The target is the phage tail assembly chaperone protein (E, or 41 or 14) from Thermoactinomycetaceae.

Target sequence: MANKQRGYVEVTLDRRRRLKFDLNALSELEGALGKPVTQLNDSTVGMQELRAMVWAGLLHEDPGLTLRDTGEIIELERIEAITEKVTEALLAAFPQGEGKNGKGGPTGTGRKPSASPSGRSA

Starting nanobody, numbered sequentially rather than by an antibody scheme: EVQLVESGGGLVQAGGSLRLFCAASGFAVRDSIIAWLRQAPGKRREWVALINRYGFKLYADSVKDRFTISRDNAKNTVSLQMNSLKPEDTAIYFCARYLSEGRYLWGQGTQVTVSS

All structures and binding effects described here are computational predictions, not measurements.

Should I prioritize L58Y over the starting nanobody, the first baseline, when choosing which binders to make?

Prediction: No, expected binding falls sharply. The binder's L58, in CDR2, lies against the target's V45, G46, L50 and I79, a largely hydrophobic patch. With tyrosine there, no reliable binding arrangement emerges. The larger, polar-tipped ring may be hard to accommodate in this baseline.

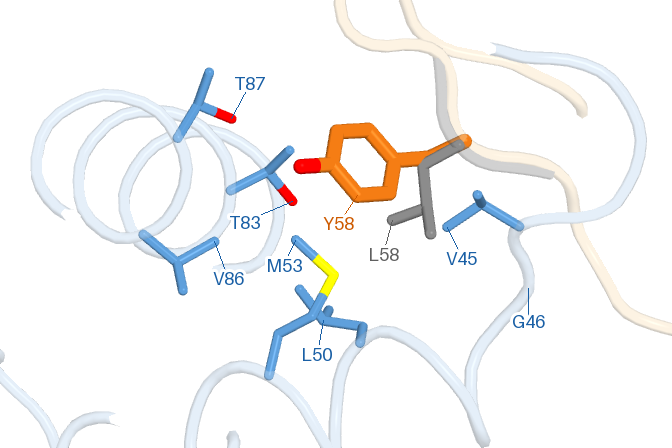
L58Y laid onto the earlier design's pose near target V45, L50 and T83, with the old side chain gray, the new one orange and target residues blue. Each close-up shows one of several predicted models, with close polar atoms joined by dashes; the text counts only contacts that most of the models share.

Could you tell me whether Y104H is likely to hurt the interaction with the target?

Prediction: No, it should help. In CDR3, Y104 hydrogen-bonds to the target's helical E80 and presses against it. Histidine keeps the hydrogen bond without the packing, and the binder shifts position. A smaller polar ring may suit this acidic neighbor better. Y104H joins the baseline.

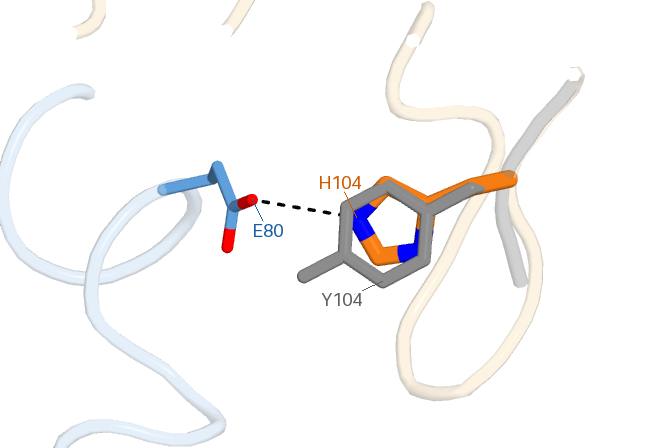
Y104H beside target E80, with the old binder laid onto the new pose.

Does L58Y make this updated baseline less effective at binding?

Prediction: Yes, it is expected to be far less effective. Leucine's contacts with target V45, G46, L50 and I79 again give way to an uncertain placement of the binder. The histidine in CDR3 apparently does not help CDR2 accept the ring.

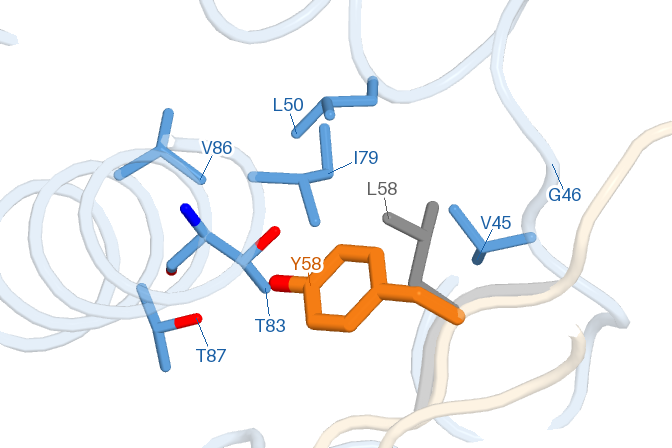
L58Y laid onto the earlier design's pose near target V45, L50, I79 and T83.

I'm deciding whether to order L58Y+G102D. Does it bind better or worse than the baseline?

Prediction: Much worse, with no dependable model of the complex. L58 gives up its hydrophobic fit, while G102 in CDR3 has no lasting target contact to lose. Since L58Y alone does similar damage, this variant says little about the aspartate.

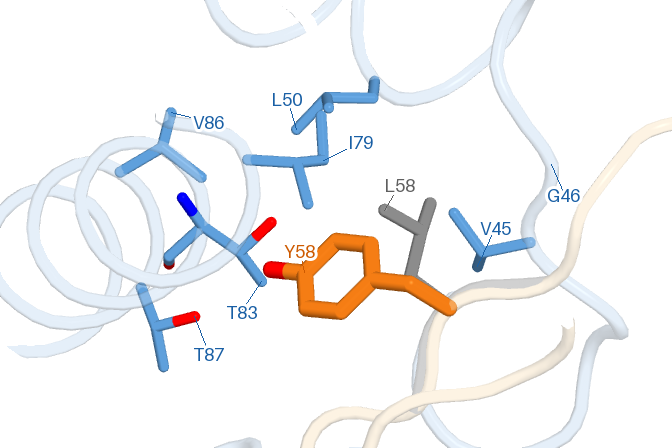
L58Y laid onto the earlier design's pose near target V45, G46, L50 and I79.

Does G55N+E101S deserve priority among the binders to make?

Prediction: No, modelled binding drops. E101 in CDR3 rests against the target's loop residue R78 and forms a salt bridge with it; the short, neutral serine loses both contacts. In CDR2, N55 grazes target N41, where glycine makes no stable contact. The binder shifts, bringing its framework residues D61 and K64 against target M47 and G46, respectively. The lost charge pair is a plausible cause, though this variant alone cannot separate the swaps.

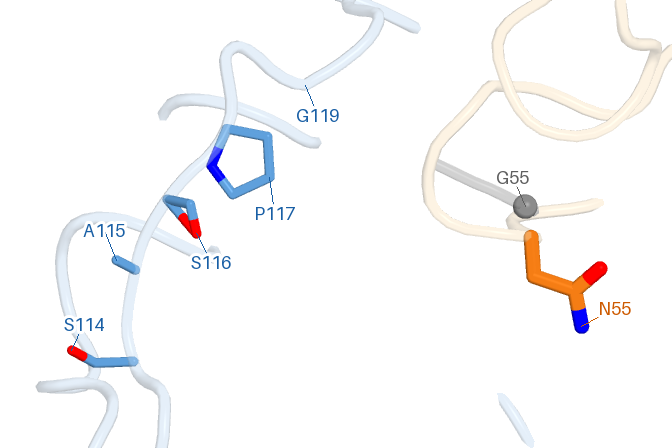
G55N with target S114, A115, S116, P117 and G119.

Is Y54W likely to harm the interaction?

Prediction: Yes, it probably does. Y54 in CDR2 lies along a target helix, touching E84, T87, E88 and L91. Tryptophan touches the same residues, so the contacts do not explain the loss. The binder does move, perhaps to accommodate the bulkier ring.

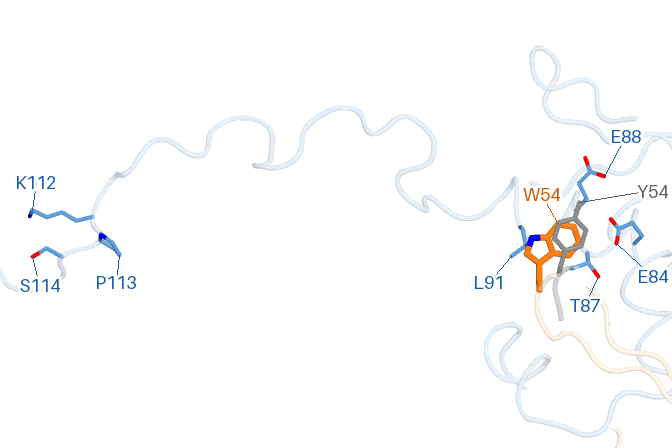
Y54W near target E84, T87, E88 and L91.

Does Y54H render the binder less effective?

Prediction: No, it should be about equally effective. Histidine keeps the packing on target T87 and L91 but loses E84 and E88. As the binder shifts, its N52 hydrogen-bonds to the backbone of target T83 and leans on E84, while the backbone of its R53 hydrogen-bonds to E84. These gains may offset the smaller ring. The baseline keeps tyrosine.

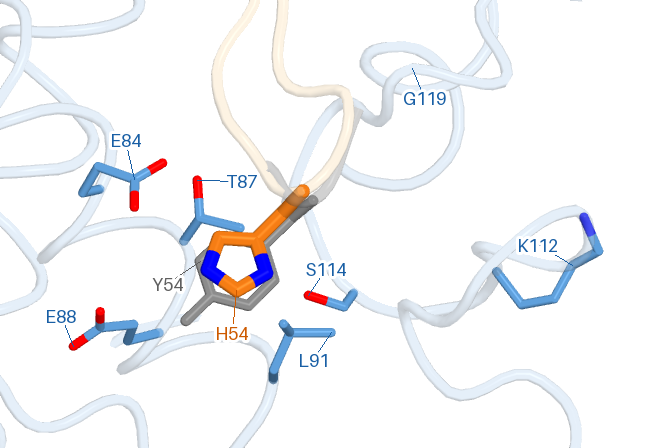
Y54H near target E84, T87, E88 and L91.

If I order G55N on its own, should I expect better or worse binding?

Prediction: Neither, it is about the same. Although the pose changes, neither glycine nor asparagine holds a contact with the target, and the swap is not kept. This points to E101S as the likelier cause of the earlier pair's decline.

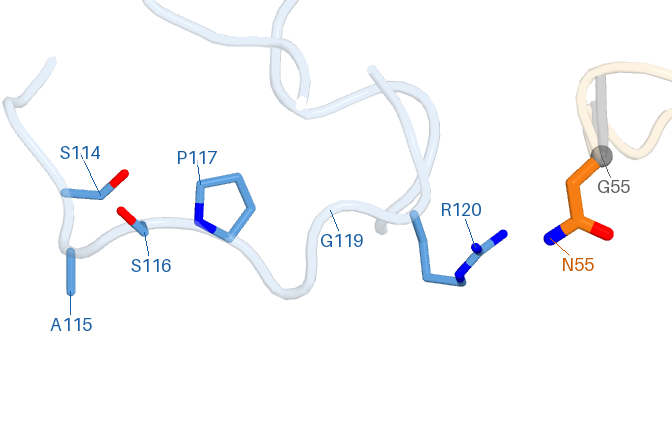
G55N with target S114 through P117, G119 and R120.

Should R30K move up my list of binders to make?

Prediction: There is no particular reason, as computed binding is essentially unchanged. This CDR1 swap preserves a positive charge, and neither side chain consistently reaches the target. The binder's D61 gains packing on target M47 without evident benefit. The baseline stands.

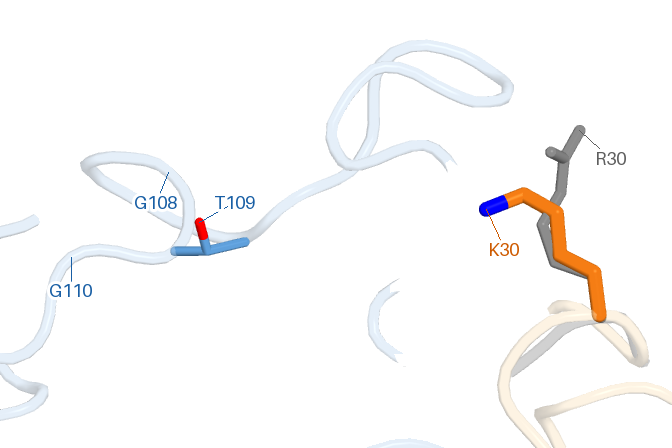
R30K near target G108, T109 and G110.

Would R53H+Y54E be likely to hurt the interaction?

Prediction: Yes, severely. In CDR2, R53 forms a salt bridge with target E84, which histidine replaces with a hydrogen bond and packing. E54 keeps touching target T87 and L91 but loses E84 and E88, and the binder shifts. Removing a positive charge while adding a negative one beside these glutamates probably creates an electrostatic mismatch, though neither swap can be blamed individually.

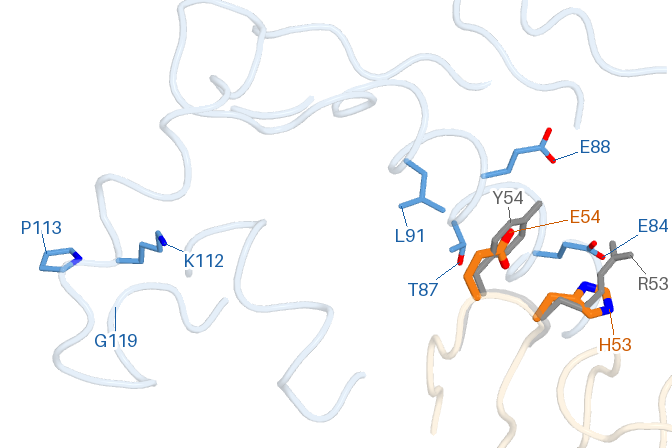
R53H+Y54E near target E84, T87, E88 and L91.

Does E101D leave the binder less effective at binding the target?

Prediction: Yes, far less effective in the model. Aspartate retains the charge but is one carbon shorter, and both the salt bridge and the packing with target R78 disappear. The binder moves, and new packing of its D61 on target M47 does not compensate. Together with the serine variant, this suggests that position 101 needs reach as well as charge.

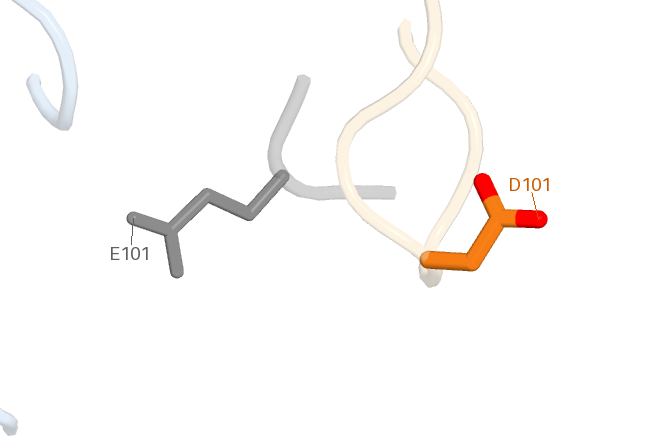
E101D, with the old binder laid onto the new pose and no target residue close enough to draw.

I'm considering ordering G55N+Y59A. Is it better or worse than the baseline?

Prediction: Better, expected binding improves. In CDR2, alanine gives up Y59's packing on target T44 but preserves the backbone-to-backbone hydrogen bond with V45, which needs no particular side chain. The binder's K57 takes up contact with T44 and adds its own backbone bond to V45, while K64 leaves T44. N55 brushes target N41, and D61 settles against target M47.

Removing the ring may let this strand pair more closely with the target loop. G55N alone is neutral, so the gain probably comes from Y59A or the combination. Both swaps join the baseline.

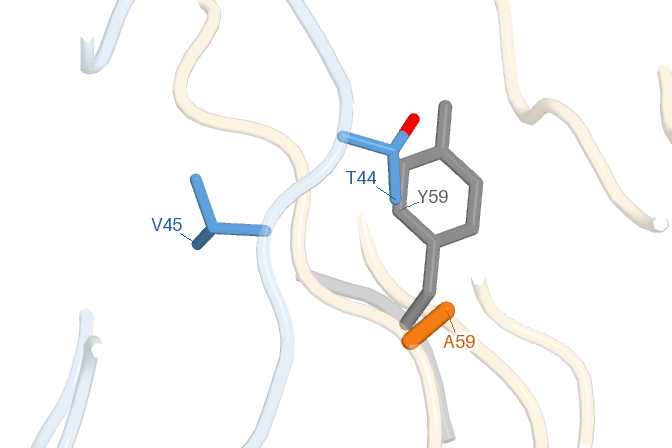
Y59A beside target T44 and V45.

Is R30L worth prioritizing?

Prediction: Not especially, since modelled binding holds level. Leucine, like arginine and lysine, makes no persistent target contact from this CDR1 position, so charge seems to matter little here. The baseline keeps arginine.

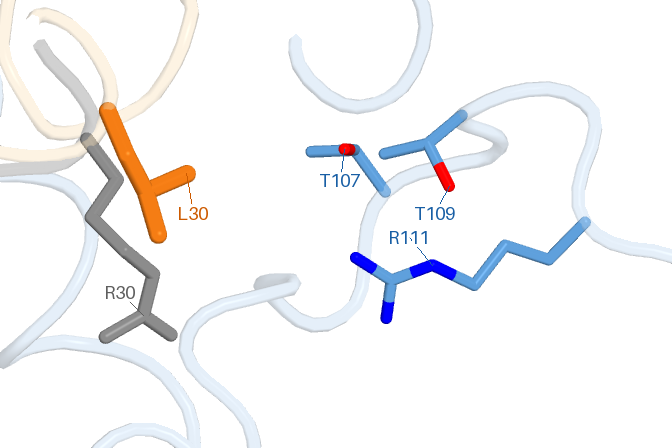
R30L near target T107, T109 and R111.

Could you say whether Y98I is likely to weaken the interaction?

Prediction: Yes, greatly. Both tyrosine and isoleucine at this CDR3 position touch target E80, but the swap costs contacts elsewhere: the binder's H104 loses its hydrogen bond to E80, and the binder's L50 loses target I79. The flat ring may support the surrounding interface in a way that a branched side chain cannot.

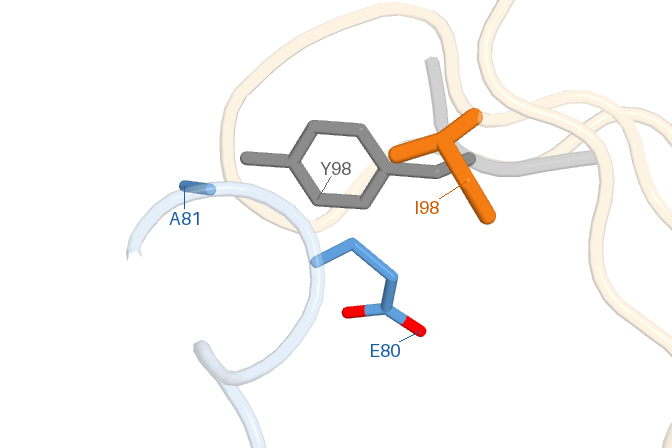
Y98I beside target E80 and A81.

Does I33V+H104N make the binder less effective?

Prediction: Yes, it is expected to be less effective. In CDR1, valine retains isoleucine's contacts with target E80 and E84. N104, however, loses histidine's hydrogen bond to E80, and the binder's Y54 comes away from E84. Asparagine may be too short to reach its partner, but the smaller valine could also contribute.

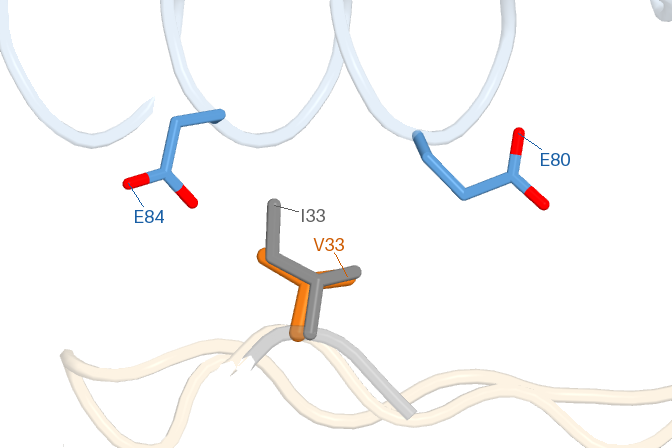
I33V beside target E80 and E84.

Would an order of Y98F give me a better or worse binder?

Prediction: Neither, computed binding is about the same. Phenylalanine keeps the packing on target E80 and adds A81. Set beside the isoleucine variant, this suggests that the aromatic ring matters and the hydroxyl is dispensable. Tyrosine stays in the baseline.

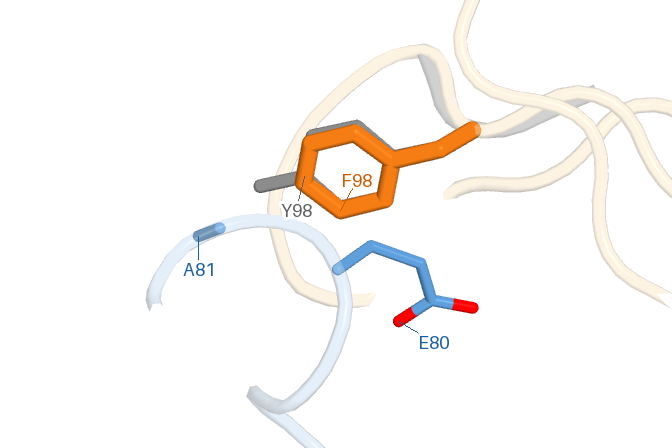
Y98F beside target E80 and A81.

Should I prioritize L58Y on the baseline carrying G55N+Y59A+Y104H?

Prediction: Yes, expected binding rises. Leucine here touches target V45, G46, M47, L50 and I79. Tyrosine keeps V45 and L50, trades the others for M53 and T83, and hydrogen-bonds to T87. The binder shifts, and its F56 leaves target V45, M53 and T83 for N41, T87 and P106.

Tyrosine thus takes over F56's former site, with its ring on hydrophobic surface and its hydroxyl given a partner. The same swap fares badly before G55N+Y59A, so that pair probably permits the rearrangement. L58Y is kept.

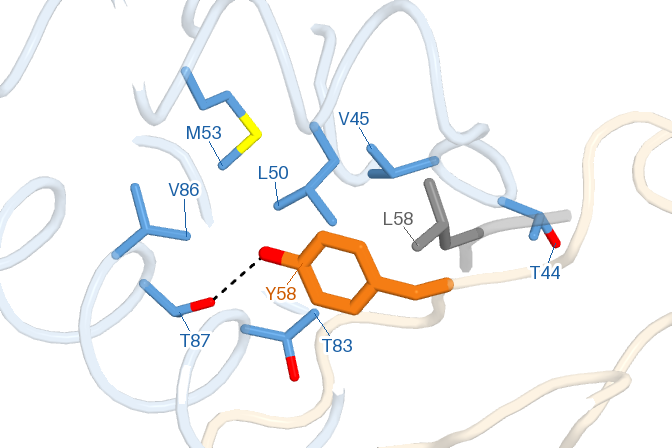
L58Y among target V45, L50, M53, T83 and T87.

The best design overall carries G55N+L58Y+Y59A+Y104H. It has a confidently modelled interface and is predicted to bind far better than the starting nanobody.

Final sequence: EVQLVESGGGLVQAGGSLRLFCAASGFAVRDSIIAWLRQAPGKRREWVALINRYNFKYAADSVKDRFTISRDNAKNTVSLQMNSLKPEDTAIYFCARYLSEGRHLWGQGTQVTVSS

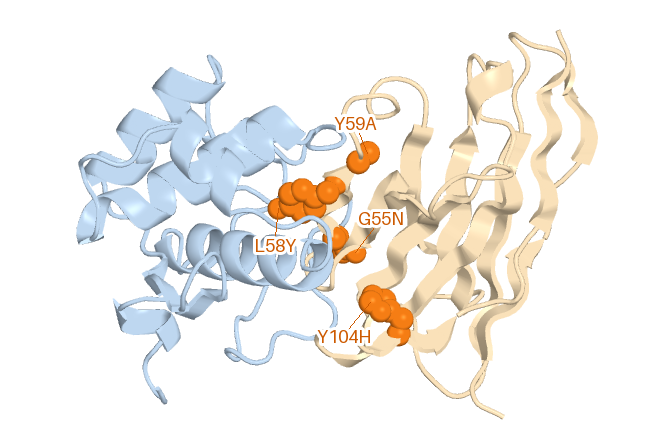
The final complex, with the target pale blue, the binder pale orange and side chains that differ from the start as orange spheres.

For this target, the predictions favor hydrophobic and aromatic side chains over the nonpolar faces of its helices. The binder's W47 covers target M47 and I79, its L50 meets I79, E80 and T83, and its F56 and Y58 span the surface from V45 and M53 to T87 and L91. Tyrosine at 58 is favored only alongside G55N+Y59A; otherwise leucine is preferred. Binder positions 57 and 59 bond to target V45 through the backbone, and alanine suffices at 59. Position 54 accepts tyrosine or histidine.

Around that core, the predictions favor well-matched polar partners: R53 for target E84, a full-length glutamate at 101 for target R78, and H104 with an aromatic residue at 98 for target E80. Binder position 30 tolerates each substitution tried. The choices to avoid are a shorter side chain at 101, isoleucine at 98, tryptophan at 54, and the pairs I33V+H104N and R53H+Y54E, the latter adding negative charge against an already acidic helix.